User: The target is a glutaredoxin family protein from Microbacterium.
Target sequence: MTTITLIGKDGCHLCDVARGVVEHVLAEMPEDAADRVEVVEKSILEDDALYAEWWEKIPVVLIDDRVHAHWRVAPERLREAVMAAAGVKGVAR
Starting antibody Fv, each chain numbered sequentially: VH: EVQLVESGGGLVQPGGSLRLSCAASGFRLKNNLMSWVRQAPGKGLEWVSVIDIFGSTNYADSVKGRFTISRHNSKNTLYLQMNSLRAEDTAVYYCARGPTKKGVWGQGTTVTVSS VL: DIVMTQSPSFLSASVGDRVTITCRASQGEEILFVAWYQQKPGKAPKLLIYAVSKRYSGVPSRFSGSGSGTEFTLTISSLQPEDFATYYCQQYDLSFRVTFGQGTKLEIK

In silico complex, binder last:
Amino acid sequence: MTTITLIGKDGCHLCDVARGVVEHVLAEMPEDAADRVEVVEKSILEDDALYAEWWEKIPVVLIDDRVHAHWRVAPERLREAVMAAAGVKGVAR
Amino acid sequence: EVQLVESGGGLVQPGGSLRLSCAASGFRLKNNLMSWVRQAPGKGLEWVSVIDIFGSTNYADSVKGRFTISRHNSKNTLYLQMNSLRAEDTAVYYCARGPTKKGVWGQGTTVTVSS
Amino acid sequence: DIVMTQSPSFLSASVGDRVTITCRASQGEEILFVAWYQQKPGKAPKLLIYAVSKRYSGVPSRFSGSGSGTEFTLTISSLQPEDFATYYCQQYDLSFRVTFGQGTKLEIK
């Protein structure tokens, strides 16, 4: 099970773009790999600790709690990282 | 093989309710953008509702407050609860997975709202 | 909501013709993706083009999509008998709200 966490807030244009990138990447993945992914969205407006840590960096994409990208999320790089984390093709990490 | 099969359509009086089902096979509904789209007789395609990969829902203004999209991941089934039906809701209702590389549509189920 | 306006609404053409159908969006800033569908009477729509210009699996190469901003086109480079159908454009925006064009009916001349 691989978890993608998107940290952002309402009214954040780059966050909306990042949401679309995550959606697109999952839609392009093989069914098996996509089925092994869990997605979570969090708002810095609903959590003071997230605000303190991330307010200058949103949108933030985490893969298994490790930062993958912030501000701009490249679809190709995200796809590669998620595929590797989900164990597709048996890629060594 | 990936497939979507709608059911639950029928004849209903104005003000009535129906629940449409869309059974998915060959993939899991979670993590997929799923939509309902309808087509009134002789008319074009009209989007009805979406549920996104994060579980957030959105609705066309014409159905907001009356229709509810949901999914049941263990049954691998998408639902559309339609309340307070009107004559203008008469249409074929399609279930669809997003317009992507993995896009797929069901064959539709017919809803007729008539006295 | 973003309004998608197709032109023409009706098109009469001969086998072998090059055909172009246009969709104009009321705004382009919020559009995430554009898709094109073919629909024959009594059948569910078939996805032809997704992500503006990517051909869906099994769609013949005579179908192509292009566009950016507020203007998007579907082109059929050499019309075949099986291409007589109704065509719809679709956008979905950053909030995953969806609108379709009103459709273009393509008929044999």

Reply: All structures and effects on binding discussed here come from calculation, not experiment.

User: What does heavy-chain F54L+S56P do?

Reply: It is predicted to impair binding greatly. Heavy-chain Phe54, in CDR-H2, lies against target Leu6, Arg19, Val22, Val39, Val40 and Glu41, spanning a helix and neighboring strands. Leucine keeps only Arg19, Val39 and Glu41, while Pro56 loses serine's faint contact with Arg19. Reduced packing is a plausible cause, though proline may contribute.

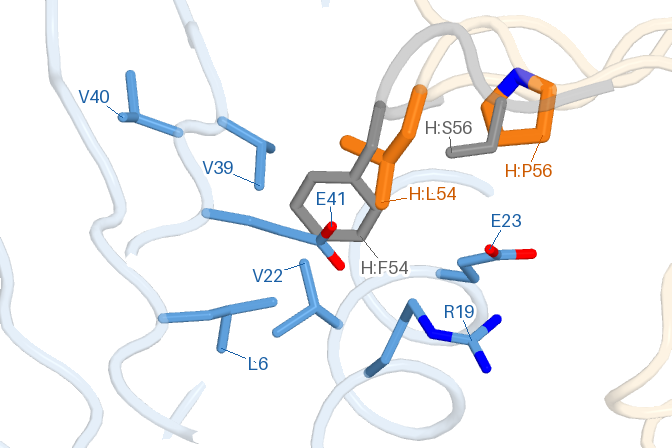
Heavy-chain F54L+S56P near target Leu6, Arg19, Val22 and Val39 to Glu41, with old side chains gray, new ones orange and target residues blue. In every panel, a dashed line is a polar contact in that particular model; the description keeps to bonds found in a majority of the models.

User: And heavy-chain I53V?

Reply: The calculation is essentially indifferent, so the starting design remains the reference. The smaller valine still packs against target Glu23 and Val39, trades Val22 for Leu26, and adds a backbone hydrogen bond to Glu23. Either branched hydrophobic residue seems to fit.

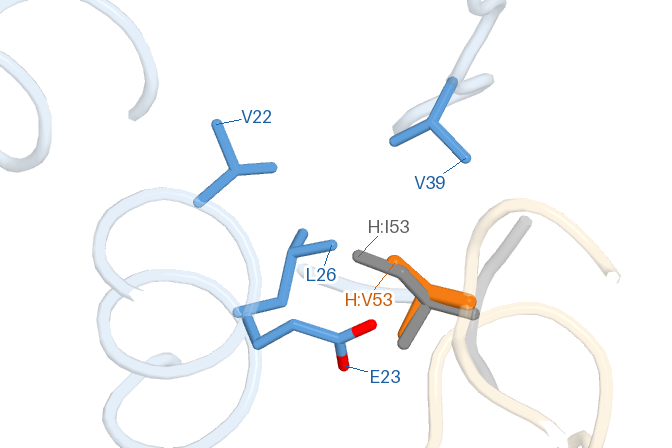
Heavy-chain I53V with target Val22, Glu23, Leu26 and Val39.

User: What about heavy-chain G26D+S56W?

Reply: This variant is inferior by the score. Trp56 packs on target Arg19 and hydrogen-bonds to Glu41, but Asp26 has no lasting contact where glycine grazed target Glu31. Heavy-chain Lys30 also loses its bond to the backbone of target Asp35. Adding a negative charge near an acidic surface may cost more than tryptophan gains.

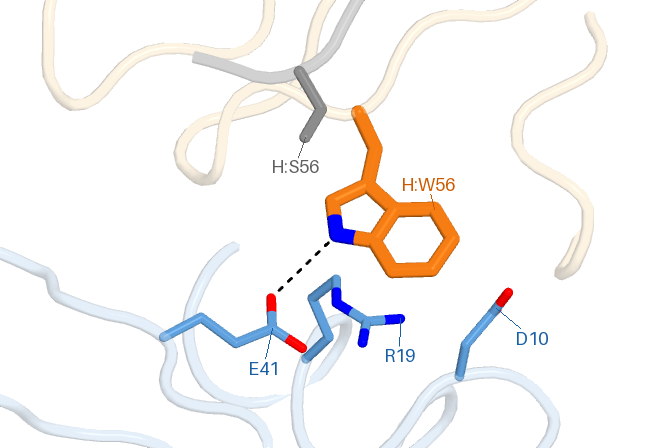
Heavy-chain S56W with target Asp10, Arg19 and Glu41.

User: How does heavy-chain N31Y+L33H fare?

Reply: It is strongly disfavored by the calculation, with no reliable binding arrangement. In the reference, Asn31 of CDR-H1 hydrogen-bonds to the backbone of target Ala34 and Val37, and Leu33 rests against target Glu23. Tyrosine probably cannot reproduce the small amide's bonds, but either mutation could be responsible.

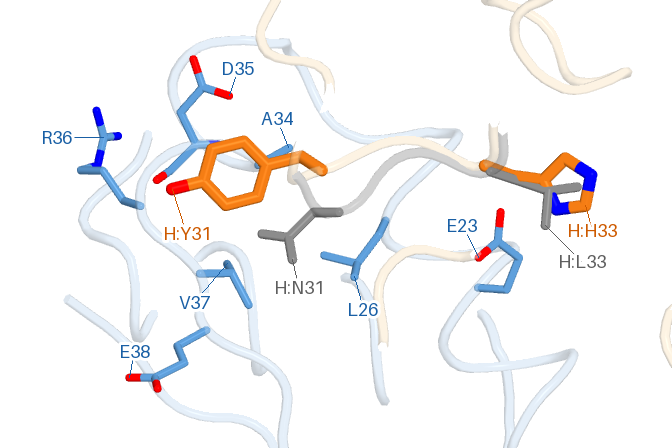
Heavy-chain N31Y+L33H, overlaid on the reference pose, near target Glu23, Leu26, Ala34 and Val37.

User: What happens with heavy-chain S56T+R97I?

Reply: Predicted binding is severely impaired, and the model cannot place the antibody with confidence. Isoleucine removes the salt bridge from Arg97, in CDR-H3, to target Glu31. That seems likelier to matter than the modest change at Ser56, although the two are not separated.

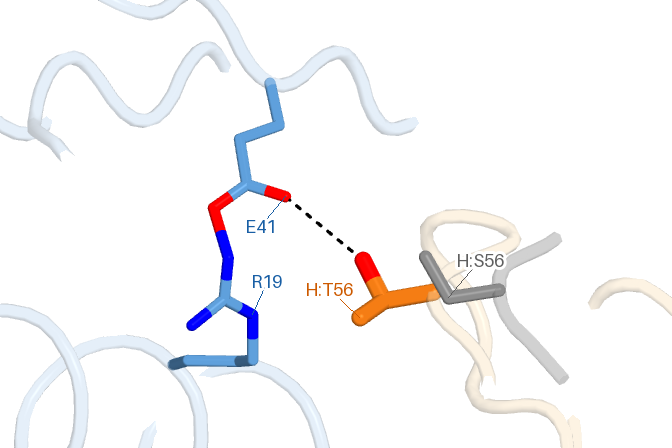
Heavy-chain S56T with target Arg19 and Glu41.

User: And heavy-chain G26L+K30E?

Reply: The calculation disfavors it. Lys30 packs against target Asp35 and bonds to its backbone, whereas neither Glu30 nor Leu26 holds a contact. Heavy-chain Arg28 picks up a bond to that backbone, but reversing the charge beside an aspartate, or replacing the flexible glycine, may outweigh this.

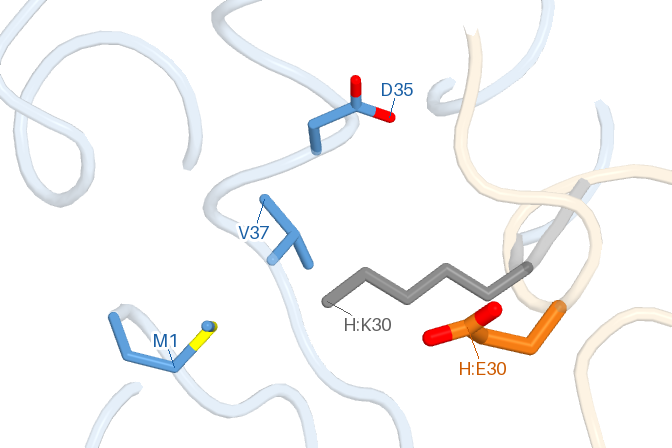
Heavy-chain K30E with target Met1, Asp35 and Val37.

User: What does light-chain Y92H do?

Reply: It is about level with the reference by the score and is not kept. Tyr92, in CDR-L3, only brushes target Glu23 here, so little is lost when histidine makes no stable contact.

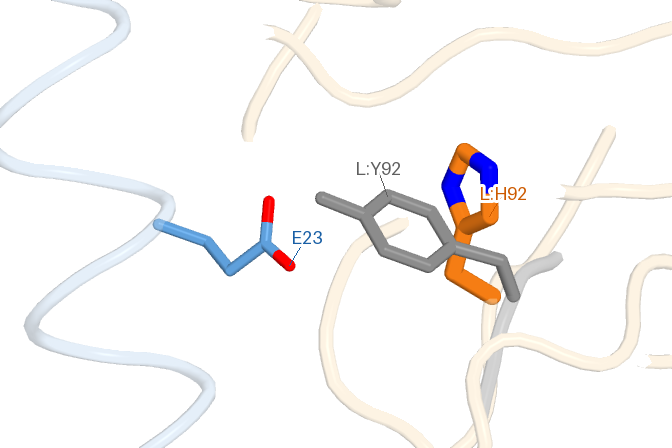
Light-chain Y92H with target Glu23.

User: What about heavy-chain F54Y + light-chain F33L?

Reply: Predicted binding is about unchanged, and the reference stays. Tyr54 preserves most of phenylalanine's packing and adds a hydrogen bond to the backbone of target Arg19. Light-chain Leu33 loses the contact with target His24, while light-chain Tyr92 gains a bond to Glu23. Tyrosine appears tolerated, though gains and losses may cancel.

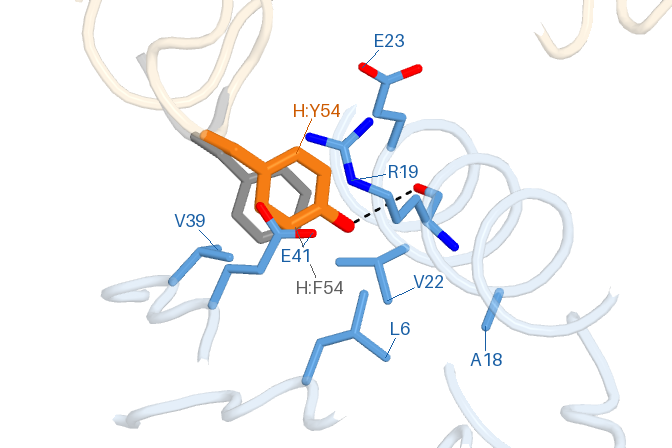
Heavy-chain F54Y amid target Leu6, Arg19, Val22, Val39 and Glu41.

User: And heavy-chain F54H?

Reply: It is far inferior by the score, and no dependable complex emerges. This single mutation shows how much the prediction relies on Phe54. Histidine's smaller, more polar ring presumably suits target Leu6, Val22 and Val39 poorly.

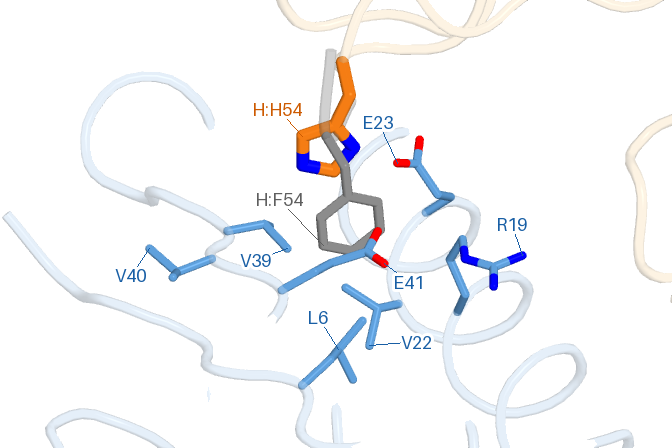
Heavy-chain F54H near target Leu6, Arg19, Val22 and Val39 to Glu41.

User: How does heavy-chain L33Y+F54L fare?

Reply: It is predicted to impair binding. Tyr33 packs against target Glu23 as leucine did, while Leu54 again misses target Leu6, Val22 and Val40. The recurring loss suggests that leucine cannot cover the surface a phenyl ring does.

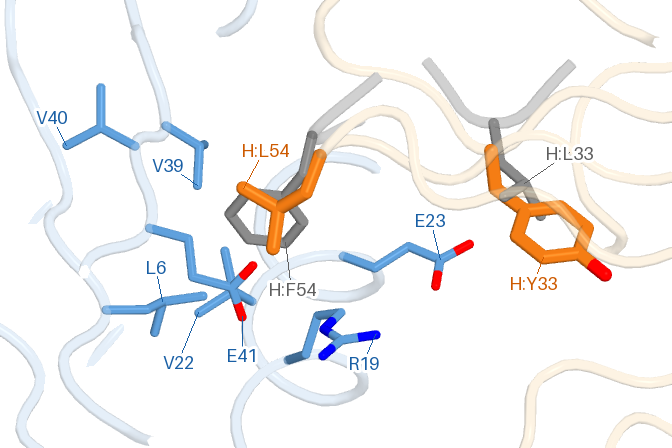
Heavy-chain L33Y+F54L near target Leu6, Arg19, Val22, Glu23 and Val39 to Glu41.

User: What happens with heavy-chain I53V+S56N?

Reply: The calculation favors it, and it becomes the reference. Val53 again exchanges target Val22 for Leu26, and Asn56 hydrogen-bonds to target Glu41 where serine only grazed Arg19. Since I53V alone was neutral, the gain probably comes from asparagine or from the pairing.

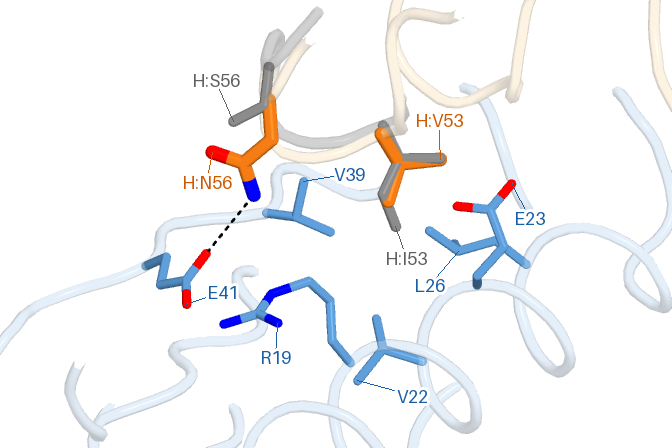
Heavy-chain I53V+S56N with target Arg19, Val22, Glu23, Leu26, Val39 and Glu41.

User: And heavy-chain R28I+N31F?

Reply: This variant is much inferior by the score and has no trustworthy pose. It removes both Arg28, which packs on target Asp35, and the Asn31 amide that bonds to the backbone of target Ala34 and Val37. Hydrophobic side chains seem ill suited to these polar partners.

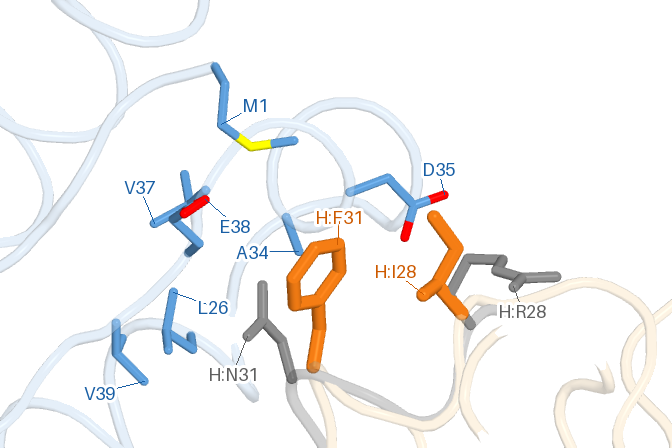
Heavy-chain R28I+N31F near target Leu26, Ala34, Asp35 and Val37.

User: What about heavy-chain K30S+F54I?

Reply: It is heavily disfavored by the calculation, leaving the binding position uncertain. Serine is probably too short for Lys30's bonds to the backbone of target Asp35 and Val37, and isoleucine lacks Phe54's broad ring. Either loss could suffice.

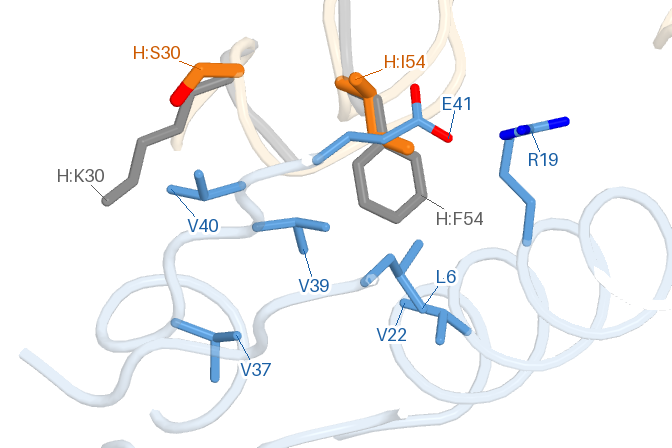
Heavy-chain K30S+F54I near target Leu6, Arg19, Val22, Val37 and Val39 to Glu41.

User: What does heavy-chain N31M do?

Reply: It is predicted to impair binding. Methionine only skims target Ala34, Val37 and Val39, losing asparagine's hydrogen bonds to the backbone. Heavy-chain Arg28 gains a salt bridge and a hydrogen bond with target Asp35, apparently without compensating. This isolates Asn31 and suggests that its amide matters.

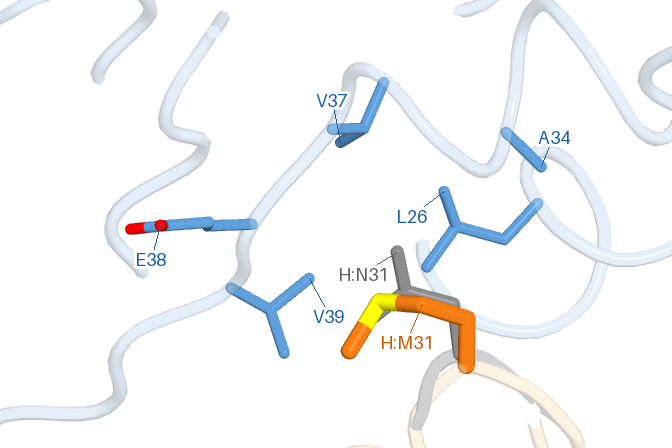
Heavy-chain N31M with target Leu26, Ala34 and Val37 to Val39.

User: How does heavy-chain K101R+K102L fare?

Reply: The calculation disfavors it sharply and yields no convincing complex. In the reference, these CDR-H3 lysines form salt bridges, Lys101 with target Glu28 and Lys102 with Glu31. Lys102 also bonds to the backbone of target Leu26 and Met29 at a helix end. Arginine retains the charge, so leucine is the likelier cause, though it is not tested alone.

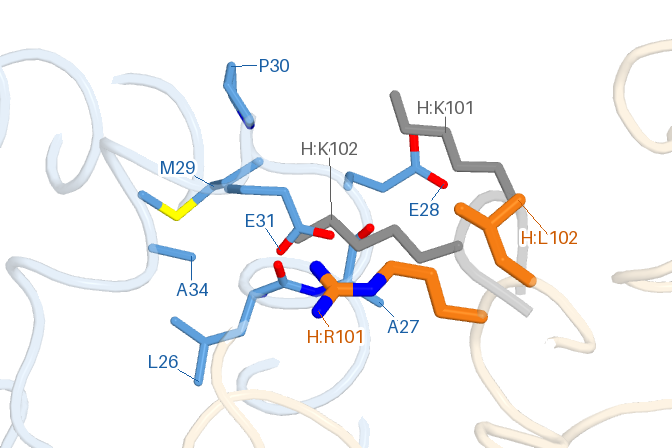
Heavy-chain K101R+K102L, overlaid on the reference pose, near target Leu26 to Glu31.

User: And heavy-chain D52N?

Reply: It is superior by the score and becomes the reference. Asp52 formed a salt bridge with target Arg19 in the starting design, but by now only grazes Arg19 and Glu23. Neutral Asn52 packs against Glu23, as do heavy-chain Phe54 and light-chain Leu32. Relief of repulsion between two acids is the likely reason. The gain comes despite losing heavy-chain Asn56's bond to target Glu41 and heavy-chain Lys102's salt bridge with Glu31.

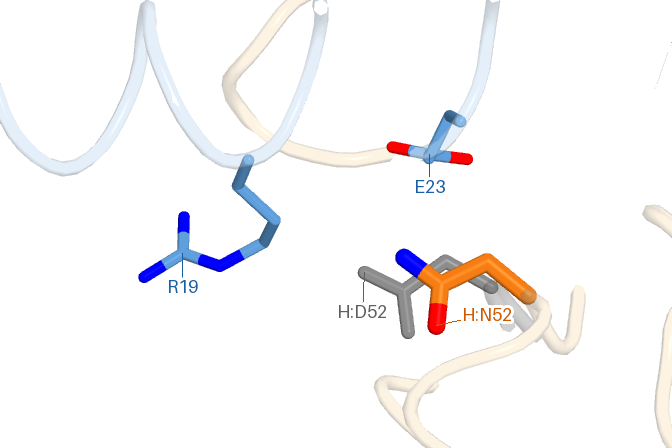
Heavy-chain D52N with target Arg19 and Glu23.

User: What about heavy-chain N52K + light-chain Y92K?

Reply: It is predicted to impair binding substantially. Heavy-chain Lys52 hardly reaches target Glu23, and light-chain Lys92 loses the packing and hydrogen bond that tyrosine now makes there. Neither forms a salt bridge, so fit around this glutamate seems to matter more than opposite charge.

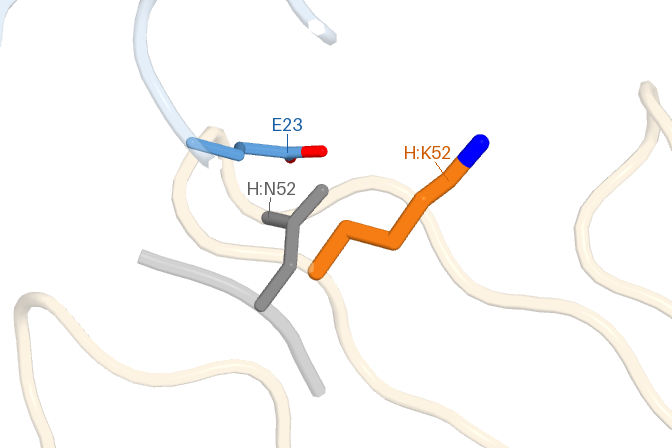
Heavy-chain N52K with target Glu23.

User: Which design comes out best, and what does this target want?

Reply: The best carries heavy-chain D52N+I53V+S56N. It is far superior to the start by the score, with a confidently modelled interface.
Final sequence: VH: EVQLVESGGGLVQPGGSLRLSCAASGFRLKNNLMSWVRQAPGKGLEWVSVINVFGNTNYADSVKGRFTISRHNSKNTLYLQMNSLRAEDTAVYYCARGPTKKGVWGQGTTVTVSS VL: DIVMTQSPSFLSASVGDRVTITCRASQGEEILFVAWYQQKPGKAPKLLIYAVSKRYSGVPSRFSGSGSGTEFTLTISSLQPEDFATYYCQQYDLSFRVTFGQGTKLEIK

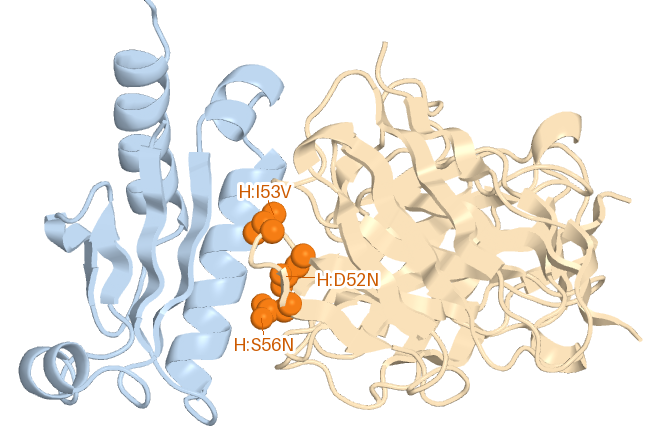
The whole final complex, with the target pale blue, the antibody pale orange and the mutated side chains as orange spheres.

The predictions favor a large aromatic ring at heavy-chain 54, phenylalanine or perhaps tyrosine, over target Leu6, Val22 and Val39, with valine or isoleucine beside it at 53. They favor neutral asparagine at heavy-chain 52 and light-chain Tyr92 against target Glu23. Heavy-chain Asn56 is compatible, though its bond to target Glu41 does not persist.

They also favor keeping heavy-chain Asn31, Lys30 and Lys102 for hydrogen bonds to the target backbone, and Arg28, Arg97 and Lys101 facing target Asp35, Glu31 and Glu28. The evidence for these basic residues comes only from paired mutations.

By these predictions, avoid histidine or aliphatic residues at heavy-chain 54, bulky replacements for heavy-chain Asn31, removing positive charges from CDR-H1 and CDR-H3, and crowding target Glu23 with either an acid or a pair of lysines.